# Minibinder substitutions against an ascorbate-specific PTS EIIA component

The target is the ascorbate-specific PTS system EIIA component from Lactobacillales.

Target sequence: MIQDILEDEHIILQADANDWQDLIQIVSQPLIKDETITQQYVQAMIQSVNDFGPYIVIGKHLALAHARPEDGANKLGLSVATVKDPVRFGNTENDPVKIIFCLSAIDSFSHLNIMKYLVQLINDEEKTKQLDEVTTIEDFKKILLNG

Starting minibinder: MKLKSKKKRKKKLKELKKILGKKYDEFYEKALNAESIDEGFDILNEMAEKGYDDFDDFNLFVKVLIN

Backbone model:
Amino acid sequence: MIQDILEDEHIILQADANDWQDLIQIVSQPLIKDETITQQYVQAMIQSVNDFGPYIVIGKHLALAHARPEDGANKLGLSVATVKDPVRFGNTENDPVKIIFCLSAIDSFSHLNIMKYLVQLINDEEKTKQLDEVTTIEDFKKILLNG
Amino acid sequence: MKLKSKKKRKKKLKELKKILGKKYDEFYEKALNAESIDEGFDILNEMAEKGYDDFDDFNLFVKVLIN
Repeated sequence: MIQDILEDEHIILQADANDWQDLIQIVSQPLIKDETITQQYVQAMIQSVNDFGPYIVIGKHLALAHARPEDGANKLGLSVATVKDPVRFGNTENDPVKIIFCLSAIDSFSHLNIMKYLVQLINDEEKTKQLDEVTTIEDFKKILLNG
Repeated sequence: MKLKSKKKRKKKLKELKKILGKKYDEFYEKALNAESIDEGFDILNEMAEKGYDDFDDFNLFVKVLIN
């Protein structure tokens, strides 16, 4: 369950990001600080967008940043950021991004479980709107985990 | 939970088969015939259990099955 891996320190509300590369760096910082991922992992995520386009934009206004475990994922982790100003990644169907998750998954089963949850979130437009609007971590967690 | 258009999924699966080839032959028809998001995730879980878990390939299947 994401409540077991999503700590208060992993939630960044109303981030002030200059562009999509900056946003990936911002959402990654909590996981770098607790050694869940390395700077190499962050660069791999950015490089994947450059090489393969904005594949990480997985639904309307929502992105999931991740890379291969061998790129620098040390343990299972999840962080999330909402943005002060929505950020374009270049996905014409789903831009601009308002919420971005950063996932460190060390195996396919952990990856799949979190993806399943995030897909359900994408399909809940009211919950997504509420998450974008909250200003406290406590309220963010209540909305995200209630469902 | 409902999956989106089967017609769009069929097109995406044909494109995916061109990229990934016969390695995933066991799963293309299953993915086309899935009727719910839960069934889509059951197929992905079976892929992982059987060792079909290349990270990039797996993510392409997720995109097709969930979209």

All structures and all changes in binding described here are computed, and none has been checked by experiment.

## Round 1: tyrosine in place of Met1

Tyrosine at the binder's N-terminus comes out behind the starting design in the prediction. Neither version has a reliable modelled position on the target, so contacts cannot explain the drop.

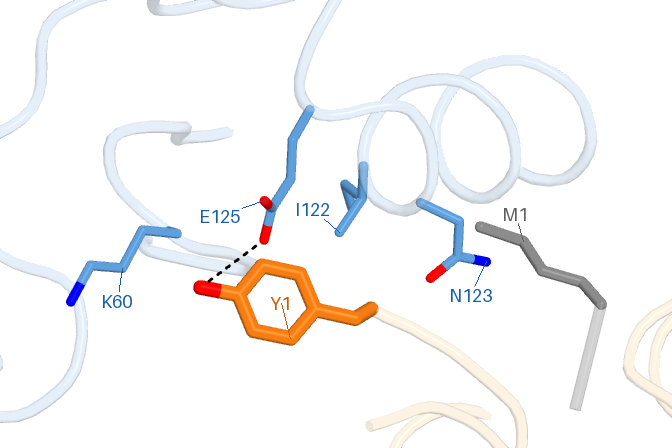
Tyrosine (orange) in place of Met1 (gray, old binder overlaid on the new pose), with the target's Lys60, Ile122, Asn123 and Glu125 in blue. The close-ups each come from a single predicted structure, whose polar contacts are dashed; the text counts only contacts that most of the models share.

## Round 2: methionine in place of Ile37

The prediction puts methionine at this helix 3 position about level with the start. Both side chains are hydrophobic, and docking is uncertain with either.

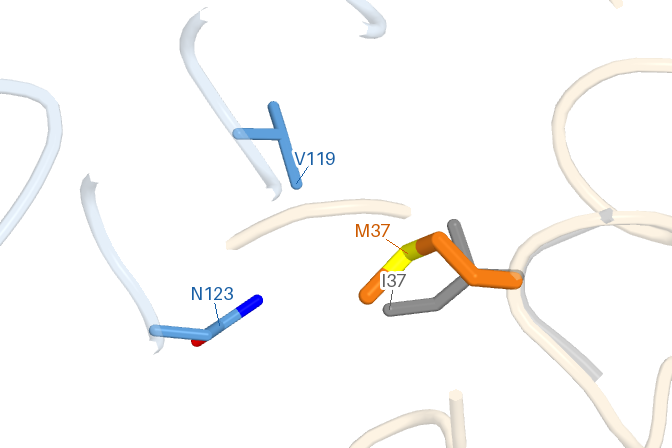
Methionine in place of Ile37, with the target's Val119 and Asn123.

## Round 3: leucine in place of Ala48

Leucine, further along helix 3, also draws roughly even in the prediction. The added bulk does not settle the binder on the target, and alanine stays.

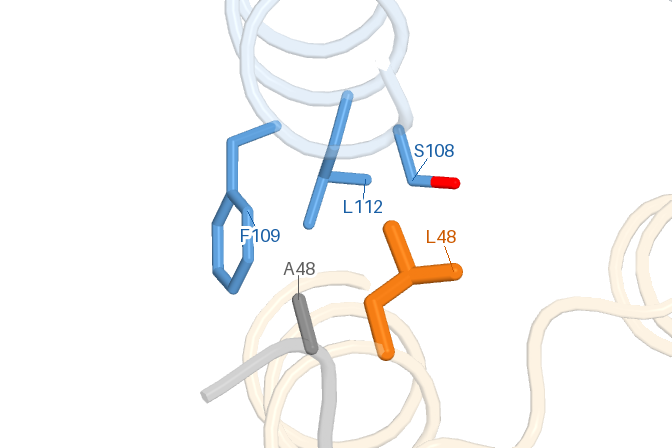
Leucine in place of Ala48, with the target's Ser108, Phe109 and Leu112.

## Round 4: phenylalanine in place of Asp38

Trading this helix 3 carboxylate for an aromatic ring leaves the design behind in the prediction. Placement remains unresolved, so no particular contact can be blamed.

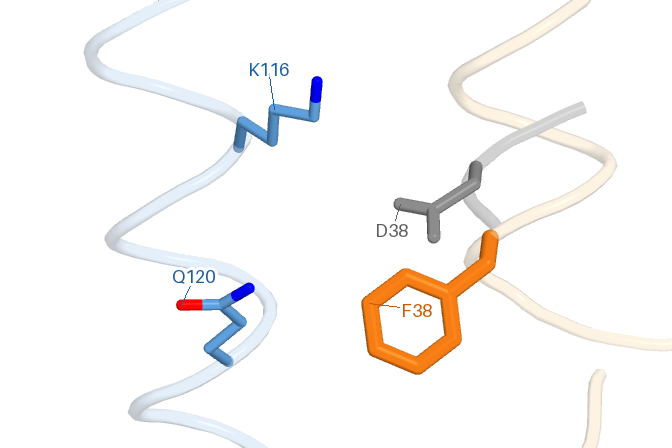
Phenylalanine in place of Asp38, with the target's Lys116 and Gln120.

## Round 5: lysine in place of Phe41

Lysine comes out behind in the prediction. It puts a charge where helix 3 had a hydrophobic ring, but neither design docks dependably enough to show why that matters. The start remains the current lead.

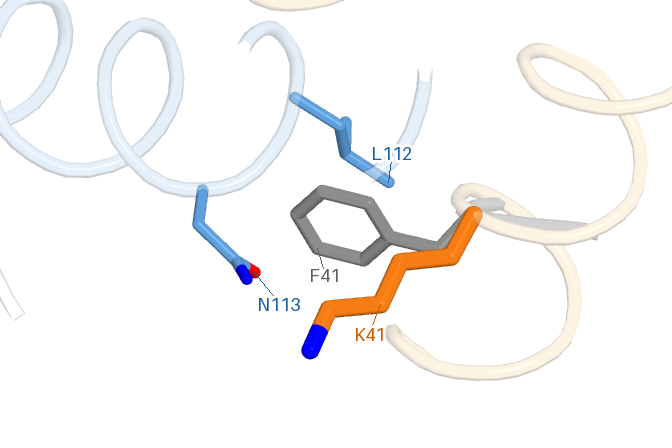
Lysine in place of Phe41, with the old binder overlaid on the new pose, near the target's Leu112 and Asn113.

## Round 6: phenylalanine in place of Asn59

With phenylalanine in helix 4, the design comes out far ahead in the prediction and becomes the current lead. The binder now has a well-defined pose, in which Phe59 nestles among the target's Tyr55, Ile56, Ile58, His66 and Met115. This largely hydrophobic and aromatic patch probably gives the ring an anchorage that small, polar asparagine cannot use.

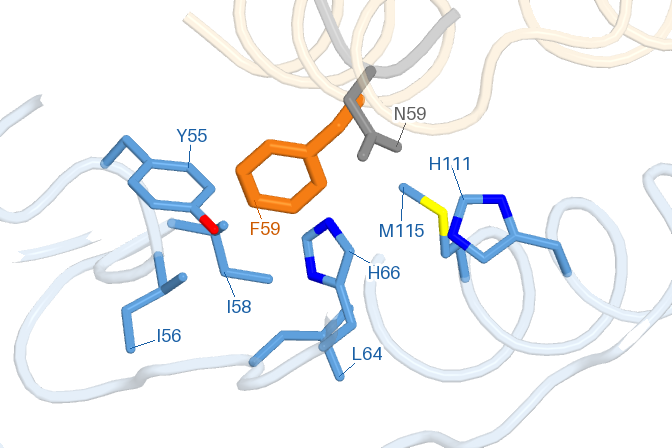
Phenylalanine in place of Asn59, with the target's Tyr55, Ile56, Ile58, His66 and Met115.

## Round 7: glutamate in place of Asp38

Glutamate falls far behind the current lead in the prediction. The binder's Asp38 forms a salt bridge with the target's Lys116 and a hydrogen bond with Gln120, whereas glutamate holds no lasting contact. Elsewhere, the binder's Asn45 gains the target's Leu112, and the binder's Phe55 exchanges the target's Asp107 and Ser108 for His66. The charge is unchanged, so side-chain length appears to matter.

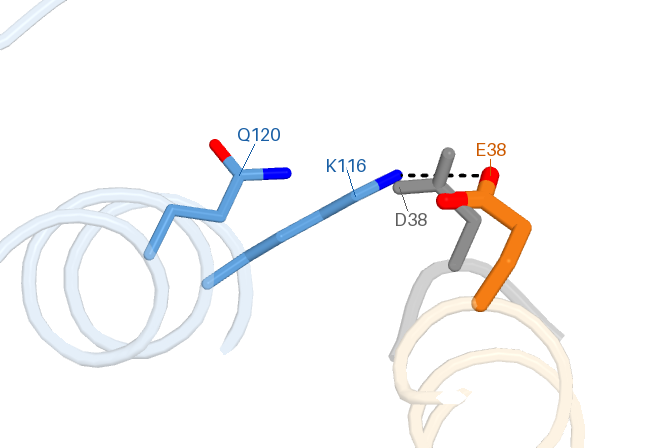
Glutamate in place of Asp38, with the target's Lys116 and Gln120.

## Round 8: tyrosine in place of Phe55

Adding a hydroxyl to this helix 4 ring puts the design far behind in the prediction. The binder's Phe55 rests against the target's Pro69, Ala105, Asp107, Ser108 and His111. Tyrosine gains Arg68 and a hydrogen bond to the Ala105 backbone but loses Asp107 and Ser108. The new bond apparently does not make up for the altered fit.

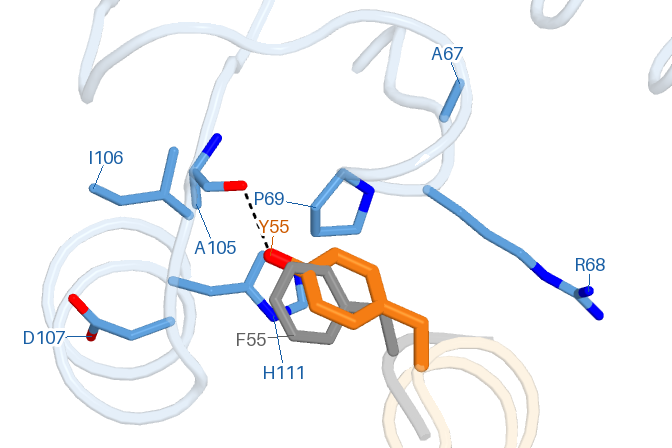
Tyrosine in place of Phe55, with the target's Arg68, Pro69, Ala105, Asp107 and His111.

## Round 9: glutamate in place of Phe59

The prediction places glutamate far behind. Of the target residues around the binder's Phe59, it keeps only His66, to which it hydrogen-bonds. The pose shifts, and the binder's Phe55 leaves the target's Asp107, Ser108 and His111 for Ala67 and Arg68. Like asparagine, glutamate seems too polar to anchor the binder in this patch.

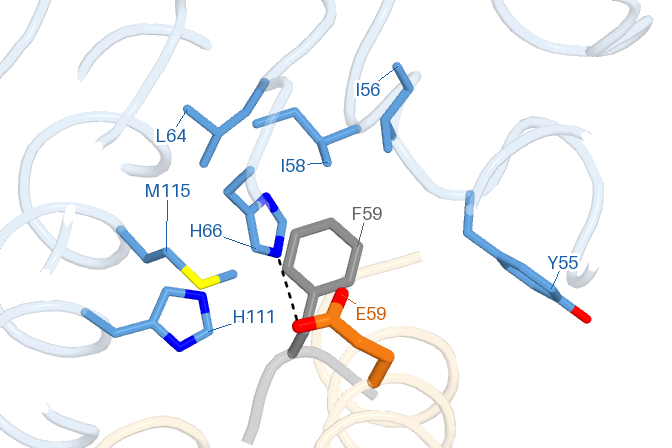
Glutamate in place of Phe59, with the target's Tyr55, Ile56, Ile58, His66 and Met115.

## Round 10: histidine in place of Phe41

Histidine comes out far behind in the prediction. In the current lead, the binder's Phe41 lies against the target's Leu112, Met115 and Lys116, all on one helix. With the smaller, more polar ring the pose becomes unreliable, suggesting that this surface needs hydrophobic cover.

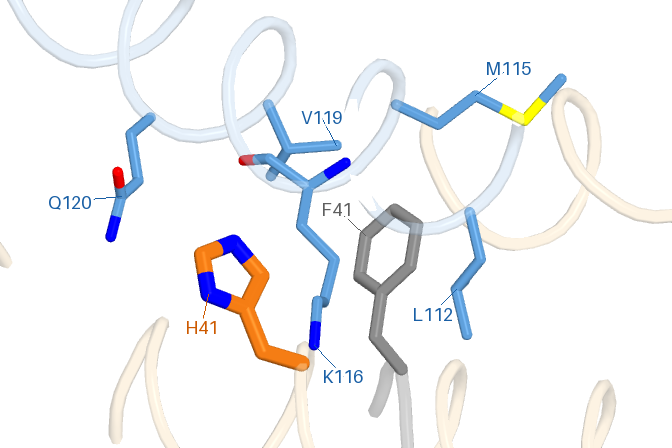
Histidine in place of Phe41, with the target's Leu112, Met115 and Lys116.

## Round 11: lysine in place of Leu44

Lysine at this helix 3 position trails by a wide margin in the prediction. The binder's Leu44 touches the target's Leu112, and with lysine the docking turns uncertain. A charged group is probably a poor partner for that leucine.

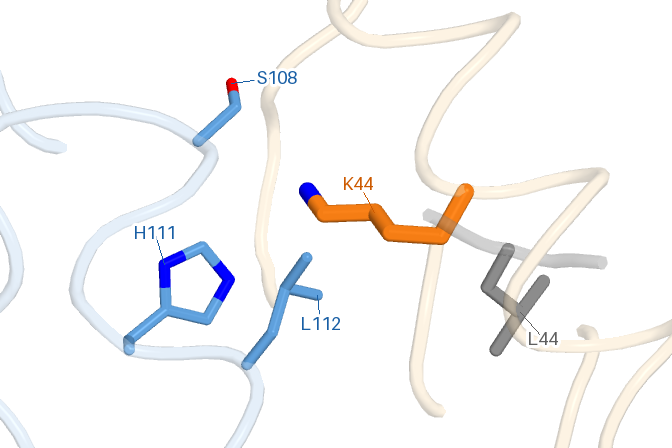
Lysine in place of Leu44, with the target's Ser108, His111 and Leu112.

## Round 12: arginine in place of Lys63

Arginine in helix 4 comes out behind in the prediction. The binder's Lys63 hydrogen-bonds to the backbone of the target's Tyr55, while arginine only leans against that residue. The binder's Phe55 also loses the target's Asp107. Arginine may pay for keeping a charge here without the bond that offsets it.

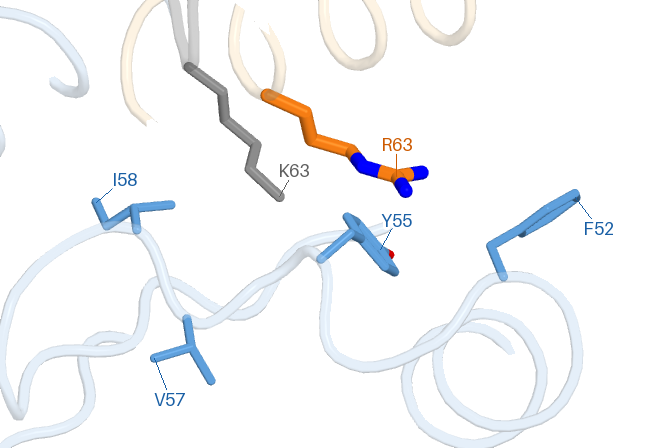
Arginine in place of Lys63, with the target's Phe52, Tyr55, Val57 and Ile58.

## Round 13: alanine in place of Phe41

Cutting the ring back to a methyl group sends the design far behind in the prediction, and the pose is no longer trustworthy. Alanine is nonpolar but presumably too short to span the target's Leu112, Met115 and Lys116.

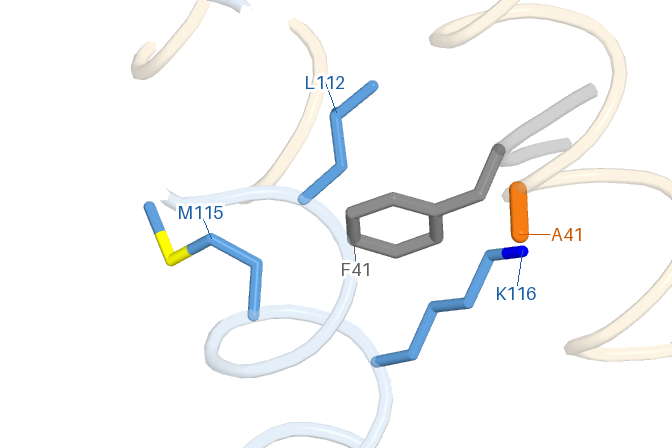
Alanine in place of Phe41, with the target's Leu112, Met115 and Lys116.

## Round 14: threonine in place of Phe41

Threonine likewise ends far behind in the prediction, with no dependable pose. Short and partly polar, it probably cannot cover the stretch of target helix that phenylalanine does.

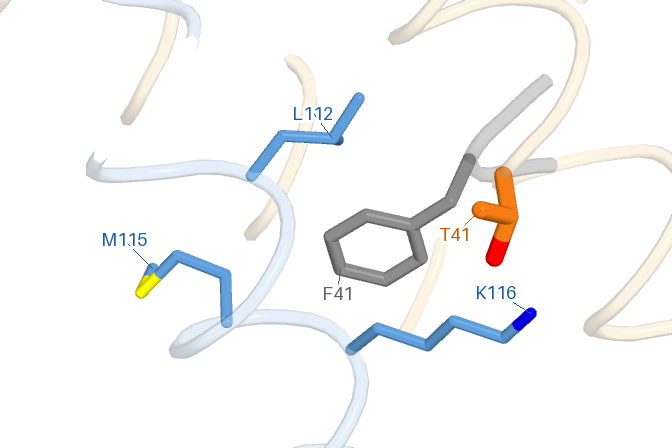
Threonine in place of Phe41, with the target's Leu112, Met115 and Lys116.

## Round 15: tyrosine in place of Phe41

Tyrosine, too, comes out far behind in the prediction. The ring is retained, yet the binder loses its defined placement, and no contacts are available to show why. Taken together, the variants suggest that position 41 needs bulk without a polar group.

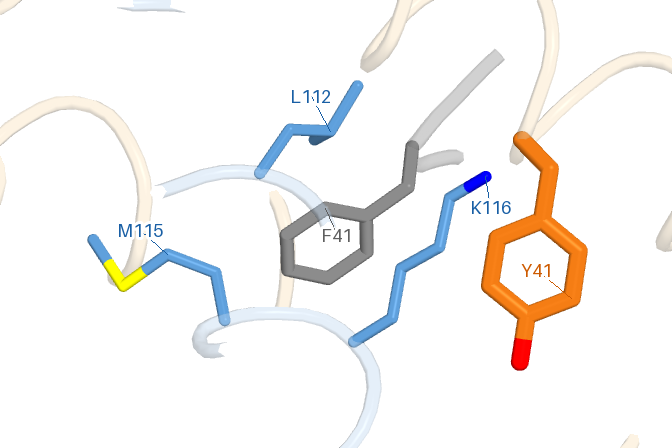
Tyrosine in place of Phe41, with the target's Leu112, Met115 and Lys116.

## Round 16: phenylalanine in place of Ile66

At the end of helix 4, phenylalanine lands far behind in the prediction. The binder's Ile66 fits against the target's Ile58 and Val119, but the variant cannot be placed with confidence. Both residues are hydrophobic, so the ring's size or shape may be at fault.

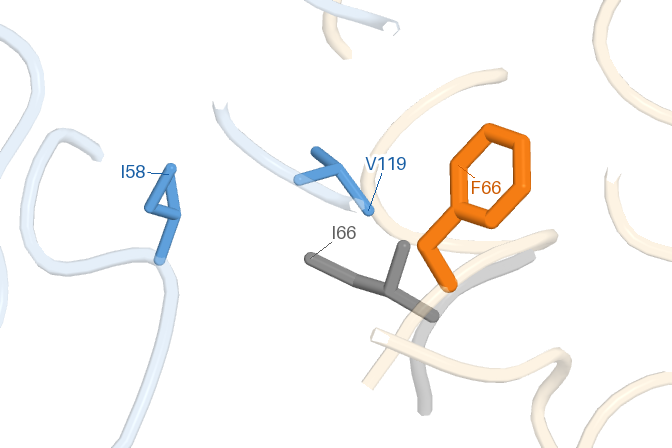
Phenylalanine in place of Ile66, with the variant overlaid on the earlier design's pose, near the target's Ile58 and Val119.

## Round 17: histidine in place of Phe55

The prediction puts histidine behind the current lead. It keeps the target's Pro69 and His111 but gives up Ala105, Asp107 and Ser108, and the binder's Phe59 loses the target's Ile56. As with tyrosine, a more polar ring seems to sit less well here.

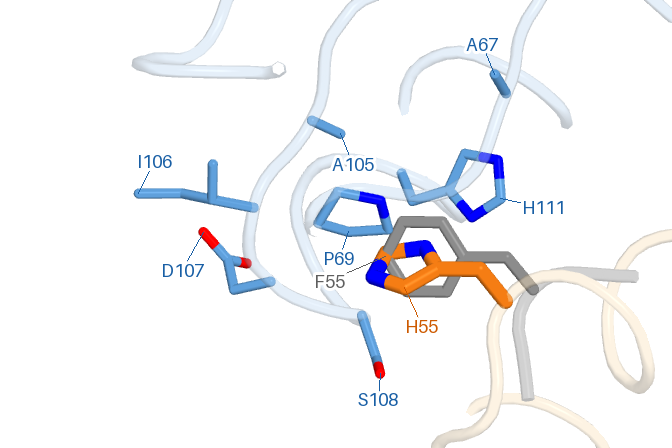
Histidine in place of Phe55, with the target's Pro69, Ala105, Asp107, Ser108 and His111.

## Round 18: leucine in place of Lys63

Leucine comes out ahead in the prediction and is carried forward. It gives up lysine's hydrogen bond to the backbone of the target's Tyr55, and instead lies against Tyr55 and Ile58. Unlike arginine, it is uncharged and engages Ile58, so it probably extends the hydrophobic cluster around the binder's Phe59.

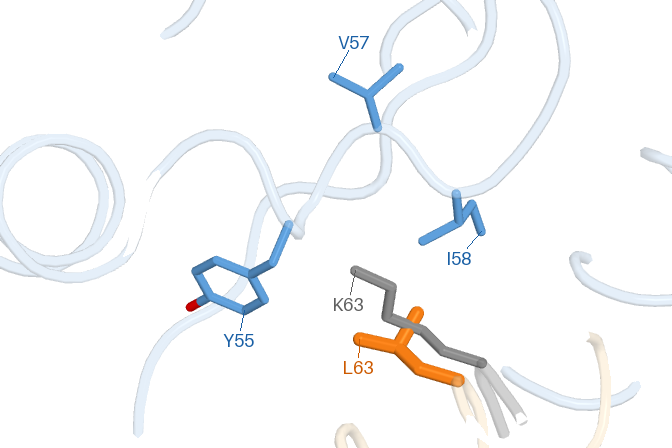
Leucine in place of Lys63, with the target's Tyr55, Val57 and Ile58.

## The final design

The best design overall carries phenylalanine in place of Asn59 and leucine in place of Lys63. It comes out far ahead of the start in the prediction, with a confidently modelled interface.

Final sequence: MKLKSKKKRKKKLKELKKILGKKYDEFYEKALNAESIDEGFDILNEMAEKGYDDFDDFFLFVLVLIN

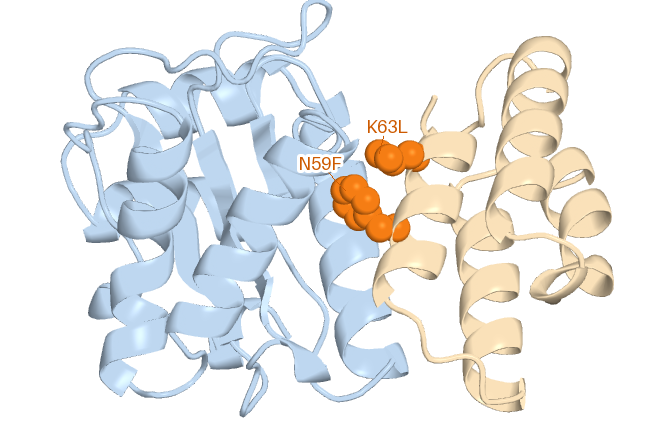
The final complex, with the target in pale blue, the binder in pale orange and the substituted side chains as orange spheres.

## What this target wants from a binder

The predictions favor a mostly hydrophobic face on binder helices 3 and 4, carried by phenylalanines. Phe59 fills the patch formed by the target's Tyr55, Ile56, Ile58, Leu64, His66 and Met115. Phe41 covers the target's Leu112, Met115 and Lys116, and Phe55 sits between the target's Pro69 and His111.

Around these rings, the predictions favor aliphatic side chains: leucine at 63 against the target's Tyr55 and Ile58, leucine at 44 against Leu112, and isoleucine at 66 against Val119. At 38 they favor aspartate, paired with the target's Lys116. The binder's Asp54 and Asp56 also form modelled salt bridges with the target's Arg68, though neither position is varied here.

The predictions argue against polar or charged groups at 41, 44, 55 and 59, including even tyrosine's hydroxyl at 41 and 55. They also disfavor small residues at 41, a longer acid at 38, arginine at 63 and phenylalanine at 66. In these models, keeping a charge or gaining a hydrogen bond does not make up for a poorer fit.